# A nanobody against a GSKIP domain-containing protein

The binder covers a patch of β-strands and an adjoining loop on a GSKIP domain-containing protein from Marasmiaceae. This surface mixes hydrophobic and charged side chains, with a helix at its edge.

Target: MEGSTGSFYRDELRKALSEQRSAIEVYSVLRYTSLDAHASVTLLEGKVIYVILTERGFAIVQGSDWDRTHVFESLEGLLQSASSLYAMEKQRQLFEALERLSNSH

Starting nanobody: EVQLQESGGGLVQAGGSLRLSCAASGRTSRIVLMGWFRQAPGKEREFVAEIYLNLGITYYADSVKGRFTISRDNAKNTVYLQMNSLKPEDTAVYYCAANDPRLGEGKYWGQGTQVTVSS

Predicted starting complex, target first:
Amino acid sequence: MEGSTGSFYRDELRKALSEQRSAIEVYSVLRYTSLDAHASVTLLEGKVIYVILTERGFAIVQGSDWDRTHVFESLEGLLQSASSLYAMEKQRQLFEALERLSNSH
Amino acid sequence: EVQLQESGGGLVQAGGSLRLSCAASGRTSRIVLMGWFRQAPGKEREFVAEIYLNLGITYYADSVKGRFTISRDNAKNTVYLQMNSLKPEDTAVYYCAANDPRLGEGKYWGQGTQVTVSS
Repeated sequence: MEGSTGSFYRDELRKALSEQRSAIEVYSVLRYTSLDAHASVTLLEGKVIYVILTERGFAIVQGSDWDRTHVFESLEGLLQSASSLYAMEKQRQLFEALERLSNSH
Repeated sequence: EVQLQESGGGLVQAGGSLRLSCAASGRTSRIVLMGWFRQAPGKEREFVAEIYLNLGITYYADSVKGRFTISRDNAKNTVYLQMNSLKPEDTAVYYCAANDPRLGEGKYWGQGTQVTVSS
């Protein structure tokens, strides 16, 4: 397959972030290699974090070339750890979905 | 909008140093990343250095690591590229770039500043 083999992590990070767009203010994929991708995420709190995706999973960039930070299996787990407003918004969305099901008689 | 203005380019002998500046103006509060790219005649534009503005984290191309340093002056909305131990291969037009999530993955670009390293 002649697809974008060097863009796998960019594509996966872009997809993961797009799935979370309702619970974050904004994001932008900034850079990638064949081994990683980086994005900025502006949290609902207004704080900016930088997220990296590698074969090991998702992490918050800490300024080292070494991978010494906590690695999350999912972007959701990372965002829940970094943003209480993310967690609250996801809880609100779950409650709304359950109410919708409850009202569908 | 954001405007970027580079300065500090010029002619220098191999082994010398230059400091480039990039002043950002306009709606700069949402910029998350600034950096430098360069383009030599007949070559594609290539990454040189970048700084993640909210944490001060820096990243460098392998070809310049250890010789170039990117930094930011928060009071002036300006980033710098200190270029030491310059080589003829560093000759290029150097462009400042900025990422603002309001552009998605696009960048604002400066006009470029020429750096020429003579042997």

Numbering runs sequentially along each chain rather than by an antibody scheme. The structures are computed, not measured, so every effect on binding is a prediction.

At the start, CDR1 and CDR2 lie around target Leu30, Arg31 and Tyr50, while CDR3 follows the strand containing target Ser28. Each variant carries mutations in the nanobody and is compared with the parent, the best design so far.

## 1. Leu33Lys + Leu53Asp + Ile57Leu + Gly104Leu

In the parent, Leu33 rests on target Leu30, Leu53 grazes target Tyr50, Ile57 meets target Gly63, and the Gly104 backbone hydrogen-bonds to target Ser28. The variant is strongly disfavored by the calculation, with no reliable pose. Placing lysine against leucine may be costly, though no mutation is isolated.

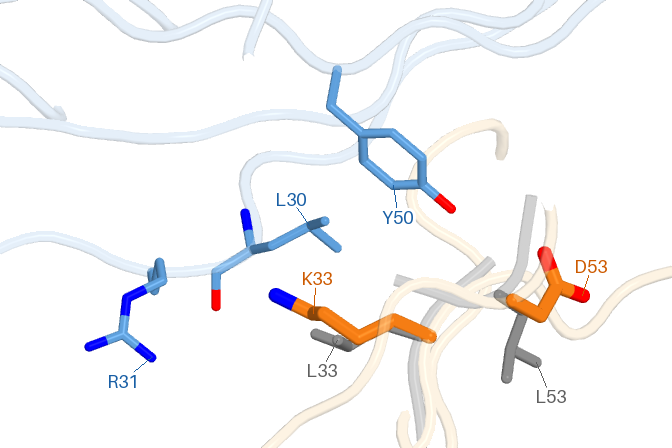
Leu33Lys and Leu53Asp overlaid on the parent's pose near target Leu30, Arg31 and Tyr50, with old side chains gray, new ones orange and target residues blue. Throughout, dashed lines are the polar contacts of just the one model drawn; some don't hold up in repeat predictions, and the text doesn't count them.

## 2. Tyr52Trp + Asn54Phe + Leu55Trp + Asn99Tyr

Tyr52, Asn54 and Leu55 surround target Tyr50, Tyr52 also hydrogen-bonds to target His38, and Asn99 touches target Leu30. This combination ranks far worse and yields no dependable complex. Enlarging all these side chains at once plausibly overcrowds the interface.

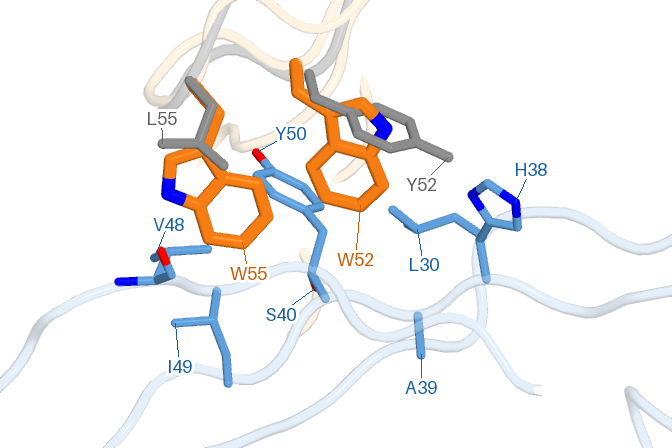
Tyr52Trp and Leu55Trp overlaid on the parent's pose near target Leu30, His38 and Tyr50.

## 3. Glu50Gln + Tyr52Pro + Leu53Pro

Glu50 forms a salt bridge with target Arg31, Tyr52 contacts target Arg31, His38 and Tyr50, and Leu53 brushes that same tyrosine. The mutations are predicted to diminish binding sharply, and the pose becomes uncertain. Glutamine cannot supply the charge pairing, and consecutive prolines may distort CDR2.

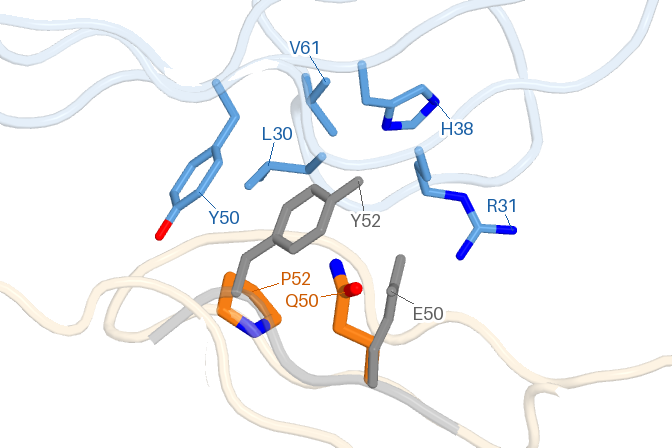
Tyr52Pro and Glu50Gln overlaid on the parent's pose near target Arg31, His38 and Tyr50.

## 4. Leu33Met + Asn54Leu + Leu55Arg + Glu105Ala

Leu33 touches target Leu30, Asn54 and Leu55 contact target Tyr50, and Glu105 pairs with target Arg14. The variant underperforms badly in silico. No trustworthy pose emerges, but losing Glu105's charge and Asn54's polar side chain could both contribute.

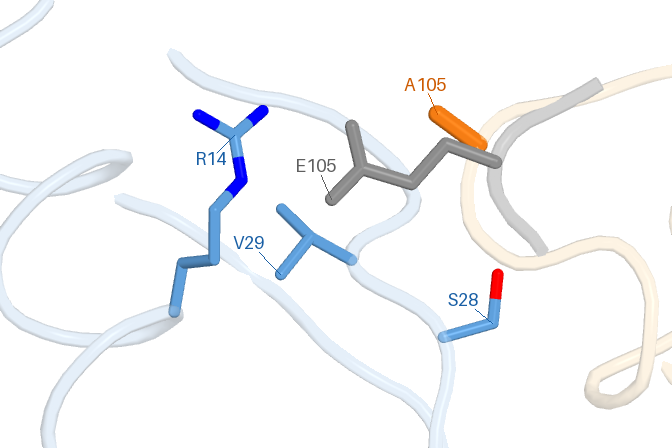
Glu105Ala overlaid on the parent's pose near target Arg14, Ser28 and Val29.

## 5. Pro101Ile

Pro101 sits in CDR3 against target Val26 and Ser28. Replacing it is predicted to boost binding greatly, and this variant becomes the parent.

Ile101 reaches target Val48 and makes a backbone hydrogen bond to target Ser28. Proline lacks a backbone NH and restricts loop shape, so isoleucine probably frees CDR3 to fit the strand while adding hydrophobic contact. The gain comes despite Val32 and Asn54 losing hydrogen bonds to target Tyr50.

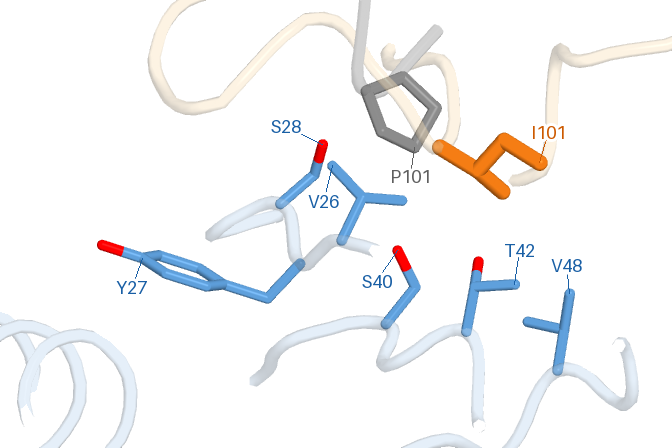
Pro101Ile beside target Val26, Ser28 and Val48.

## 6. Asn54Asp + Ile57Val + Arg102Tyr + Lys107Arg

Asn54 now only skims target Tyr50, and Ile57 lies against target Gly63 and Ser64. Arg102 pairs with target Glu25, while Lys107 hydrogen-bonds to the backbone of target Leu30. The set ranks worse.

Asp54 gains a hydrogen bond to target Tyr50 and Arg107 preserves lysine's interaction, but Val57 loses target Ser64 and Tyr102 gives up the salt bridge. That missing charge pair is a plausible cost.

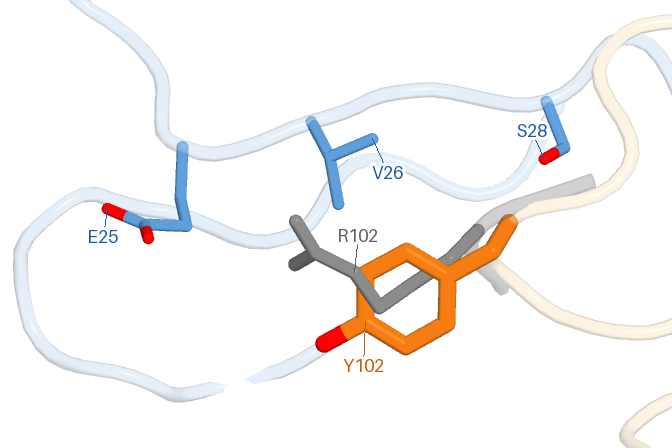
Arg102Tyr beside target Glu25, Val26 and Ser28.

## 7. Glu50Asp + Asn54Asp + Tyr59Phe + Asn99Phe

Glu50 pairs with target Arg31, Asn54 grazes target Tyr50, Tyr59 touches target Arg31 and His38, and Asn99 contacts target Leu30. The combination is favored by the calculation and is carried forward.

Asp50 retains the salt bridge, and Asp54 hydrogen-bonds to target Tyr50. Phe59 settles among target His38, Ile52, Val61 and Trp66, a largely nonpolar site that should suit a ring without a hydroxyl. Phe99 covers target Leu30 and Arg31, and framework Phe37 and Phe47 also reach that arginine. Ile101 loses its backbone hydrogen bond, but the broader packing may compensate.

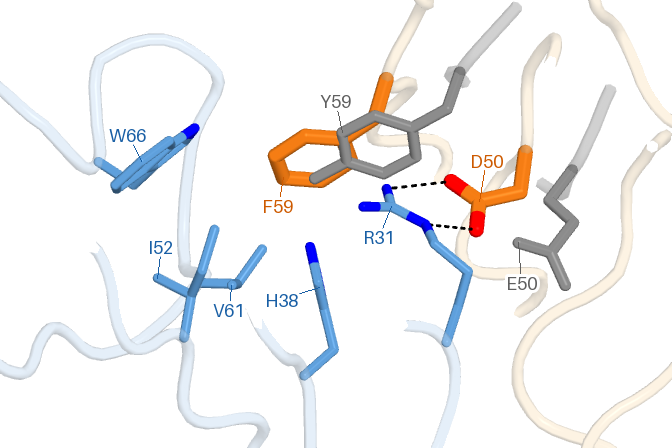
Tyr59Phe and Glu50Asp among target Arg31, His38, Ile52, Val61 and Trp66.

## 8. Ile57Ala + Phe59Asp + Phe99Glu + Glu105Asp

Ile57 lines the target's Val61–Gly63 loop, Phe59 occupies the site by target Trp66, and Phe99 covers target Leu30 and Arg31. Glu105 pairs with target Arg10 and Arg14. These mutations are predicted to be severely damaging, leaving no credible pose. Even near arginines, carboxylates are probably poor substitutes for aromatic packing.

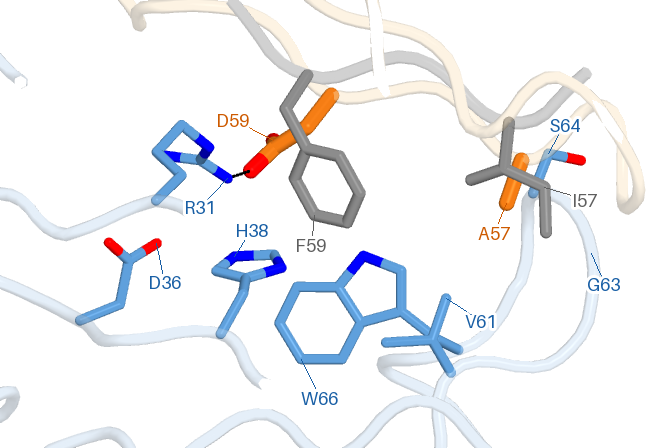
Phe59Asp and Ile57Ala near target Arg31, His38, Val61 and Trp66.

## 9. Lys107Arg

Lys107 has no persistent target contact in this parent. The swap is predicted to be tolerated, ranking about the same, and is not kept. Arg107 only brushes target Leu30 and Tyr32, consistent with a peripheral position.

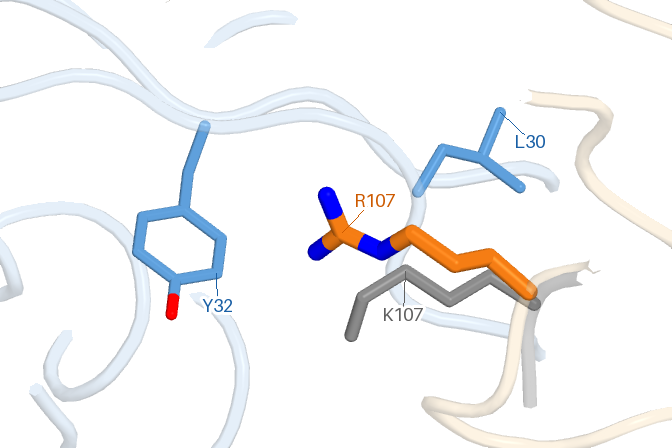
Lys107Arg near target Leu30 and Tyr32.

## 10. Leu55Tyr + Phe59Glu + Ile101Ser + Gly104Leu

Leu55 touches target Tyr50 and Val61, Phe59 sits by target Trp66, and Ile101 lightly contacts target Ser28 and Ser40. Gly104 hydrogen-bonds to target Ser28 and Val29. The calculation strongly disfavors this variant.

Glu59 makes a salt bridge with target Arg31 but abandons the nonpolar site. Tyr55 loses target Val61, Ser101 makes only glancing contacts, and Leu104 gains target Tyr27 while losing the Ser28 bond. The new charge pair apparently cannot repay these losses.

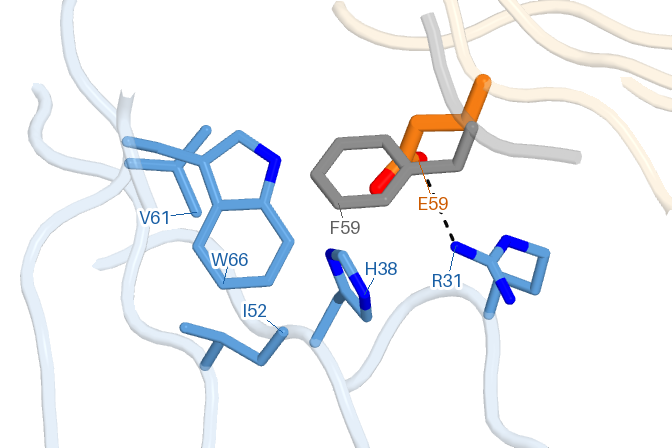
Phe59Glu among target Arg31, His38, Ile52, Val61 and Trp66.

## 11. Leu55Trp + Phe99Val + Ile101Ala + Glu105Asp

Leu55 spans target Tyr50 and Val61, Phe99 covers target Leu30 and Arg31, Ile101 skims target Ser28 and Ser40, and Glu105 reaches target Arg10 and Arg14. The result ranks much worse.

Trp55 shifts to target Gln62 and Gly63, Val99 loses target Arg31, and Ala101 scarcely meets the target. Asp105 holds no stable contact, suggesting that it is too short to reach the helix arginines.

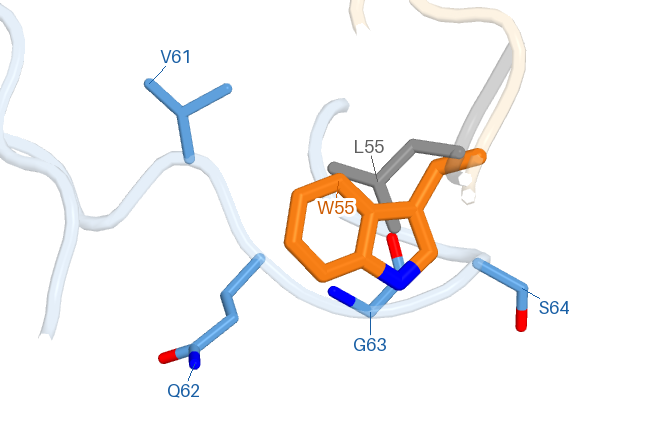
Leu55Trp near target Val61 to Ser64, with the parent overlaid on the variant's pose.

## 12. Tyr52Leu + Asp100Thr + Gly104Leu + Glu105Asp

Tyr52 hydrogen-bonds to target His38, the Asp100 and Gly104 backbones engage target Ser28, and Glu105 pairs with target Arg10 and Arg14. In silico, the variant underperforms by a wide margin.

Thr100 preserves its backbone bond, but Leu52 loses target His38, and both Leu104 and Asp105 disengage. Weakened anchoring in both CDR2 and CDR3 is the likely explanation.

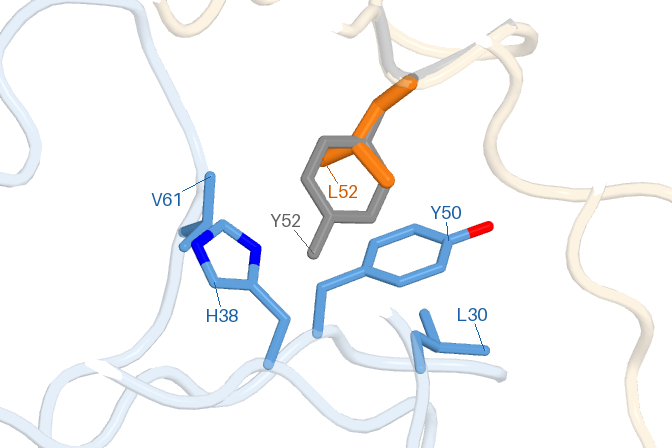
Tyr52Leu beside target Leu30, His38, Tyr50 and Val61.

## 13. Val32Ala + Ile57Val + Phe99Trp

Val32 touches target Leu30 and Tyr50, Ile57 follows the target's Val61–Gly63 loop, and Phe99 lies over target Leu30 and Arg31. Together the mutations are predicted to be advantageous, giving a new parent.

Ala32 retains target Tyr50, Val57 contacts target Val61, Gly63 and Ser64, and Trp99 keeps phenylalanine's partners. Ile101 and Arg102 gain backbone bonds to target Ser28, although Glu105 loses target Arg10. Smaller side chains combined with a broader ring may seat the loops better, but their contributions cannot be separated.

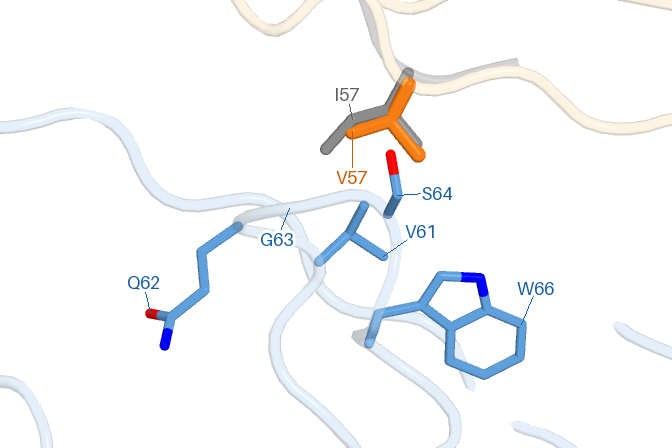
Ile57Val along target Val61 to Ser64 and Trp66.

## 14. Phe59Tyr + Trp99Ser + Arg102Tyr

Phe59 contacts target His38, Ile52, Val61 and Trp66, Trp99 covers target Leu30 and Arg31, and Arg102 pairs with target Glu25. The mutations are predicted to diminish binding.

Tyr59 loses target Val61 and Trp66, while Ser99 trades contact with target Arg31 for a hydrogen bond to the target Leu30 backbone. Tyr102 forfeits the salt bridge, as in variant 6. Any of these losses could matter.

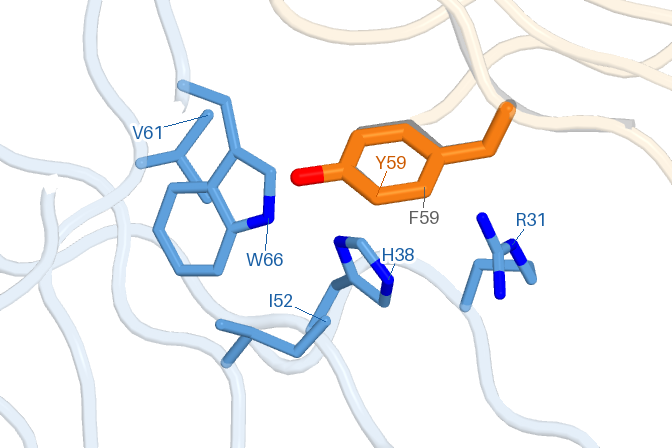
Phe59Tyr among target Arg31, His38, Ile52, Val61 and Trp66.

## 15. Asp54Asn

Asp54 touches and hydrogen-bonds to target Tyr50. The reversion ranks level with the parent, which stays in place. Asn54 makes no lasting contact, so that hydrogen bond seems to contribute little and is unlikely to explain the gain in variant 7.

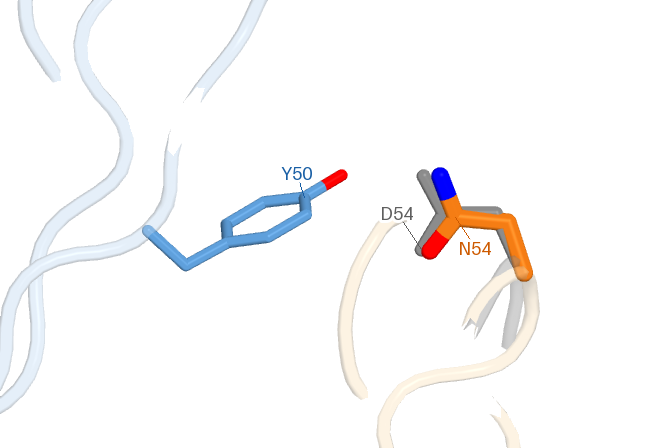
Asp54Asn beside target Tyr50.

## 16. Leu33Phe + Asp54Ile + Asp100Ser

Leu33 rests against target Leu30, Asp54 meets target Tyr50, and the Asp100 backbone bonds to target Ser28. This set is heavily disfavored by the calculation and has no well-defined pose. Phenylalanine may crowd target Leu30, or the aspartate replacements may alter loop shape, but no contacts are available to decide.

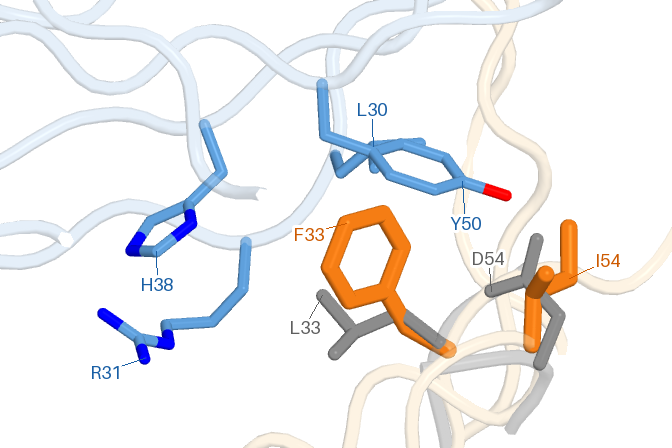
Leu33Phe and Asp54Ile overlaid on the parent's pose near target Leu30, Arg31 and Tyr50.

## 17. Asp50Glu

Asp50 forms a salt bridge with target Arg31. Lengthening it to glutamate ranks worse. The bridge survives, but Ile101 loses target Val48. The shorter acid may let the nanobody sit more favorably, and this isolated comparison suggests that Glu50Asp contributed in variant 7.

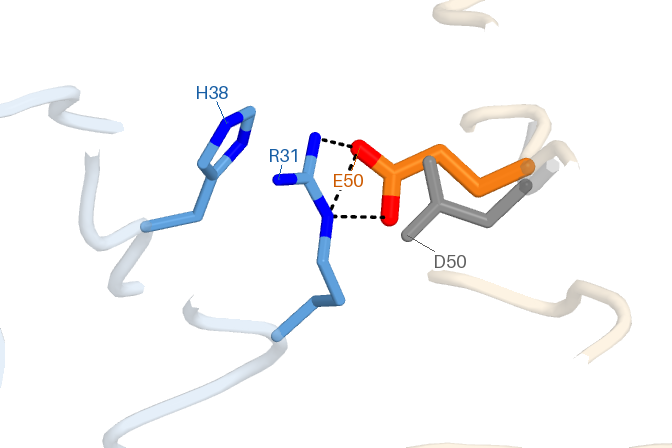
Asp50Glu beside target Arg31 and His38.

## 18. Asp54Val + Asp100Ile + Ile101Phe

Asp54 bonds to target Tyr50, the Asp100 and Ile101 backbones bond to target Ser28, and Ile101 touches target Ser40 and Val48. The variant underperforms in silico.

Phe101 adds contact with target Tyr50, but Val54 disengages. Positions 100, 101, 103 and 104 lose their backbone bonds to target Ser28, and Arg102 loses target Glu25. The bulkier residues probably push CDR3 out of alignment.

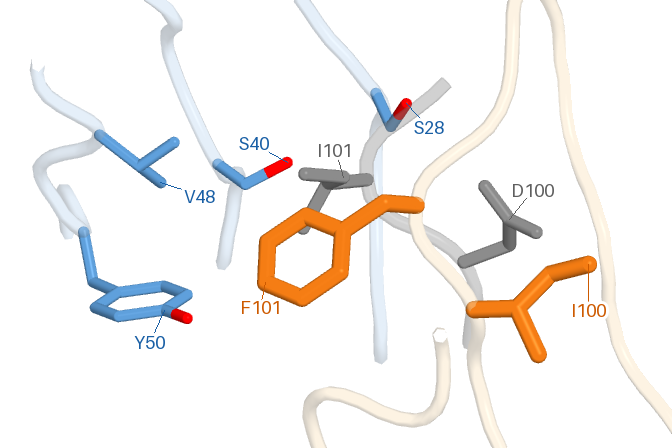
Ile101Phe and Asp100Ile near target Ser28, Ser40, Val48 and Tyr50.

## What the predictions favor

The best design is variant 13, which ranks far better than the start and has a confidently modeled interface. It carries Val32Ala + Glu50Asp + Asn54Asp + Ile57Val + Tyr59Phe + Asn99Trp + Pro101Ile.

Final nanobody: EVQLQESGGGLVQAGGSLRLSCAASGRTSRIALMGWFRQAPGKEREFVADIYLDLGVTFYADSVKGRFTISRDNAKNTVYLQMNSLKPEDTAVYYCAAWDIRLGEGKYWGQGTQVTVSS

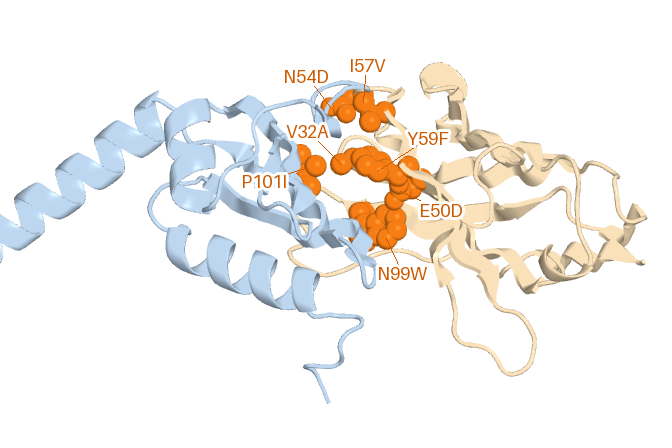
The final complex, with the target pale blue, the nanobody pale orange and side chains that differ from the start as orange spheres.

The predictions favor a CDR3 backbone that hydrogen-bonds along target Ser28 and Val29, with glycine at binder position 104 and isoleucine at 101 reaching target Val48. Binder Arg102 and Glu105 flank this stretch, pairing with target Glu25 and Arg14.

Around target Leu30 and Arg31, the preferred binder offers Leu33, a large aromatic at 99 and the short acid Asp50. Binder Tyr52 supplies a ring and hydroxyl for target His38, Phe59 fills the nonpolar site by target Trp66, and the aliphatic Leu55 and Val57 line the adjoining loop. Binder positions 54 and 107 accept conservative swaps.

The clearest things to avoid in the binder are proline at 101 and glutamate at 50, each tested alone. Evidence from combined mutations also argues against acids at 59 or 99, shortening Glu105, replacing Arg102 or Gly104, and crowding CDR2 with larger rings.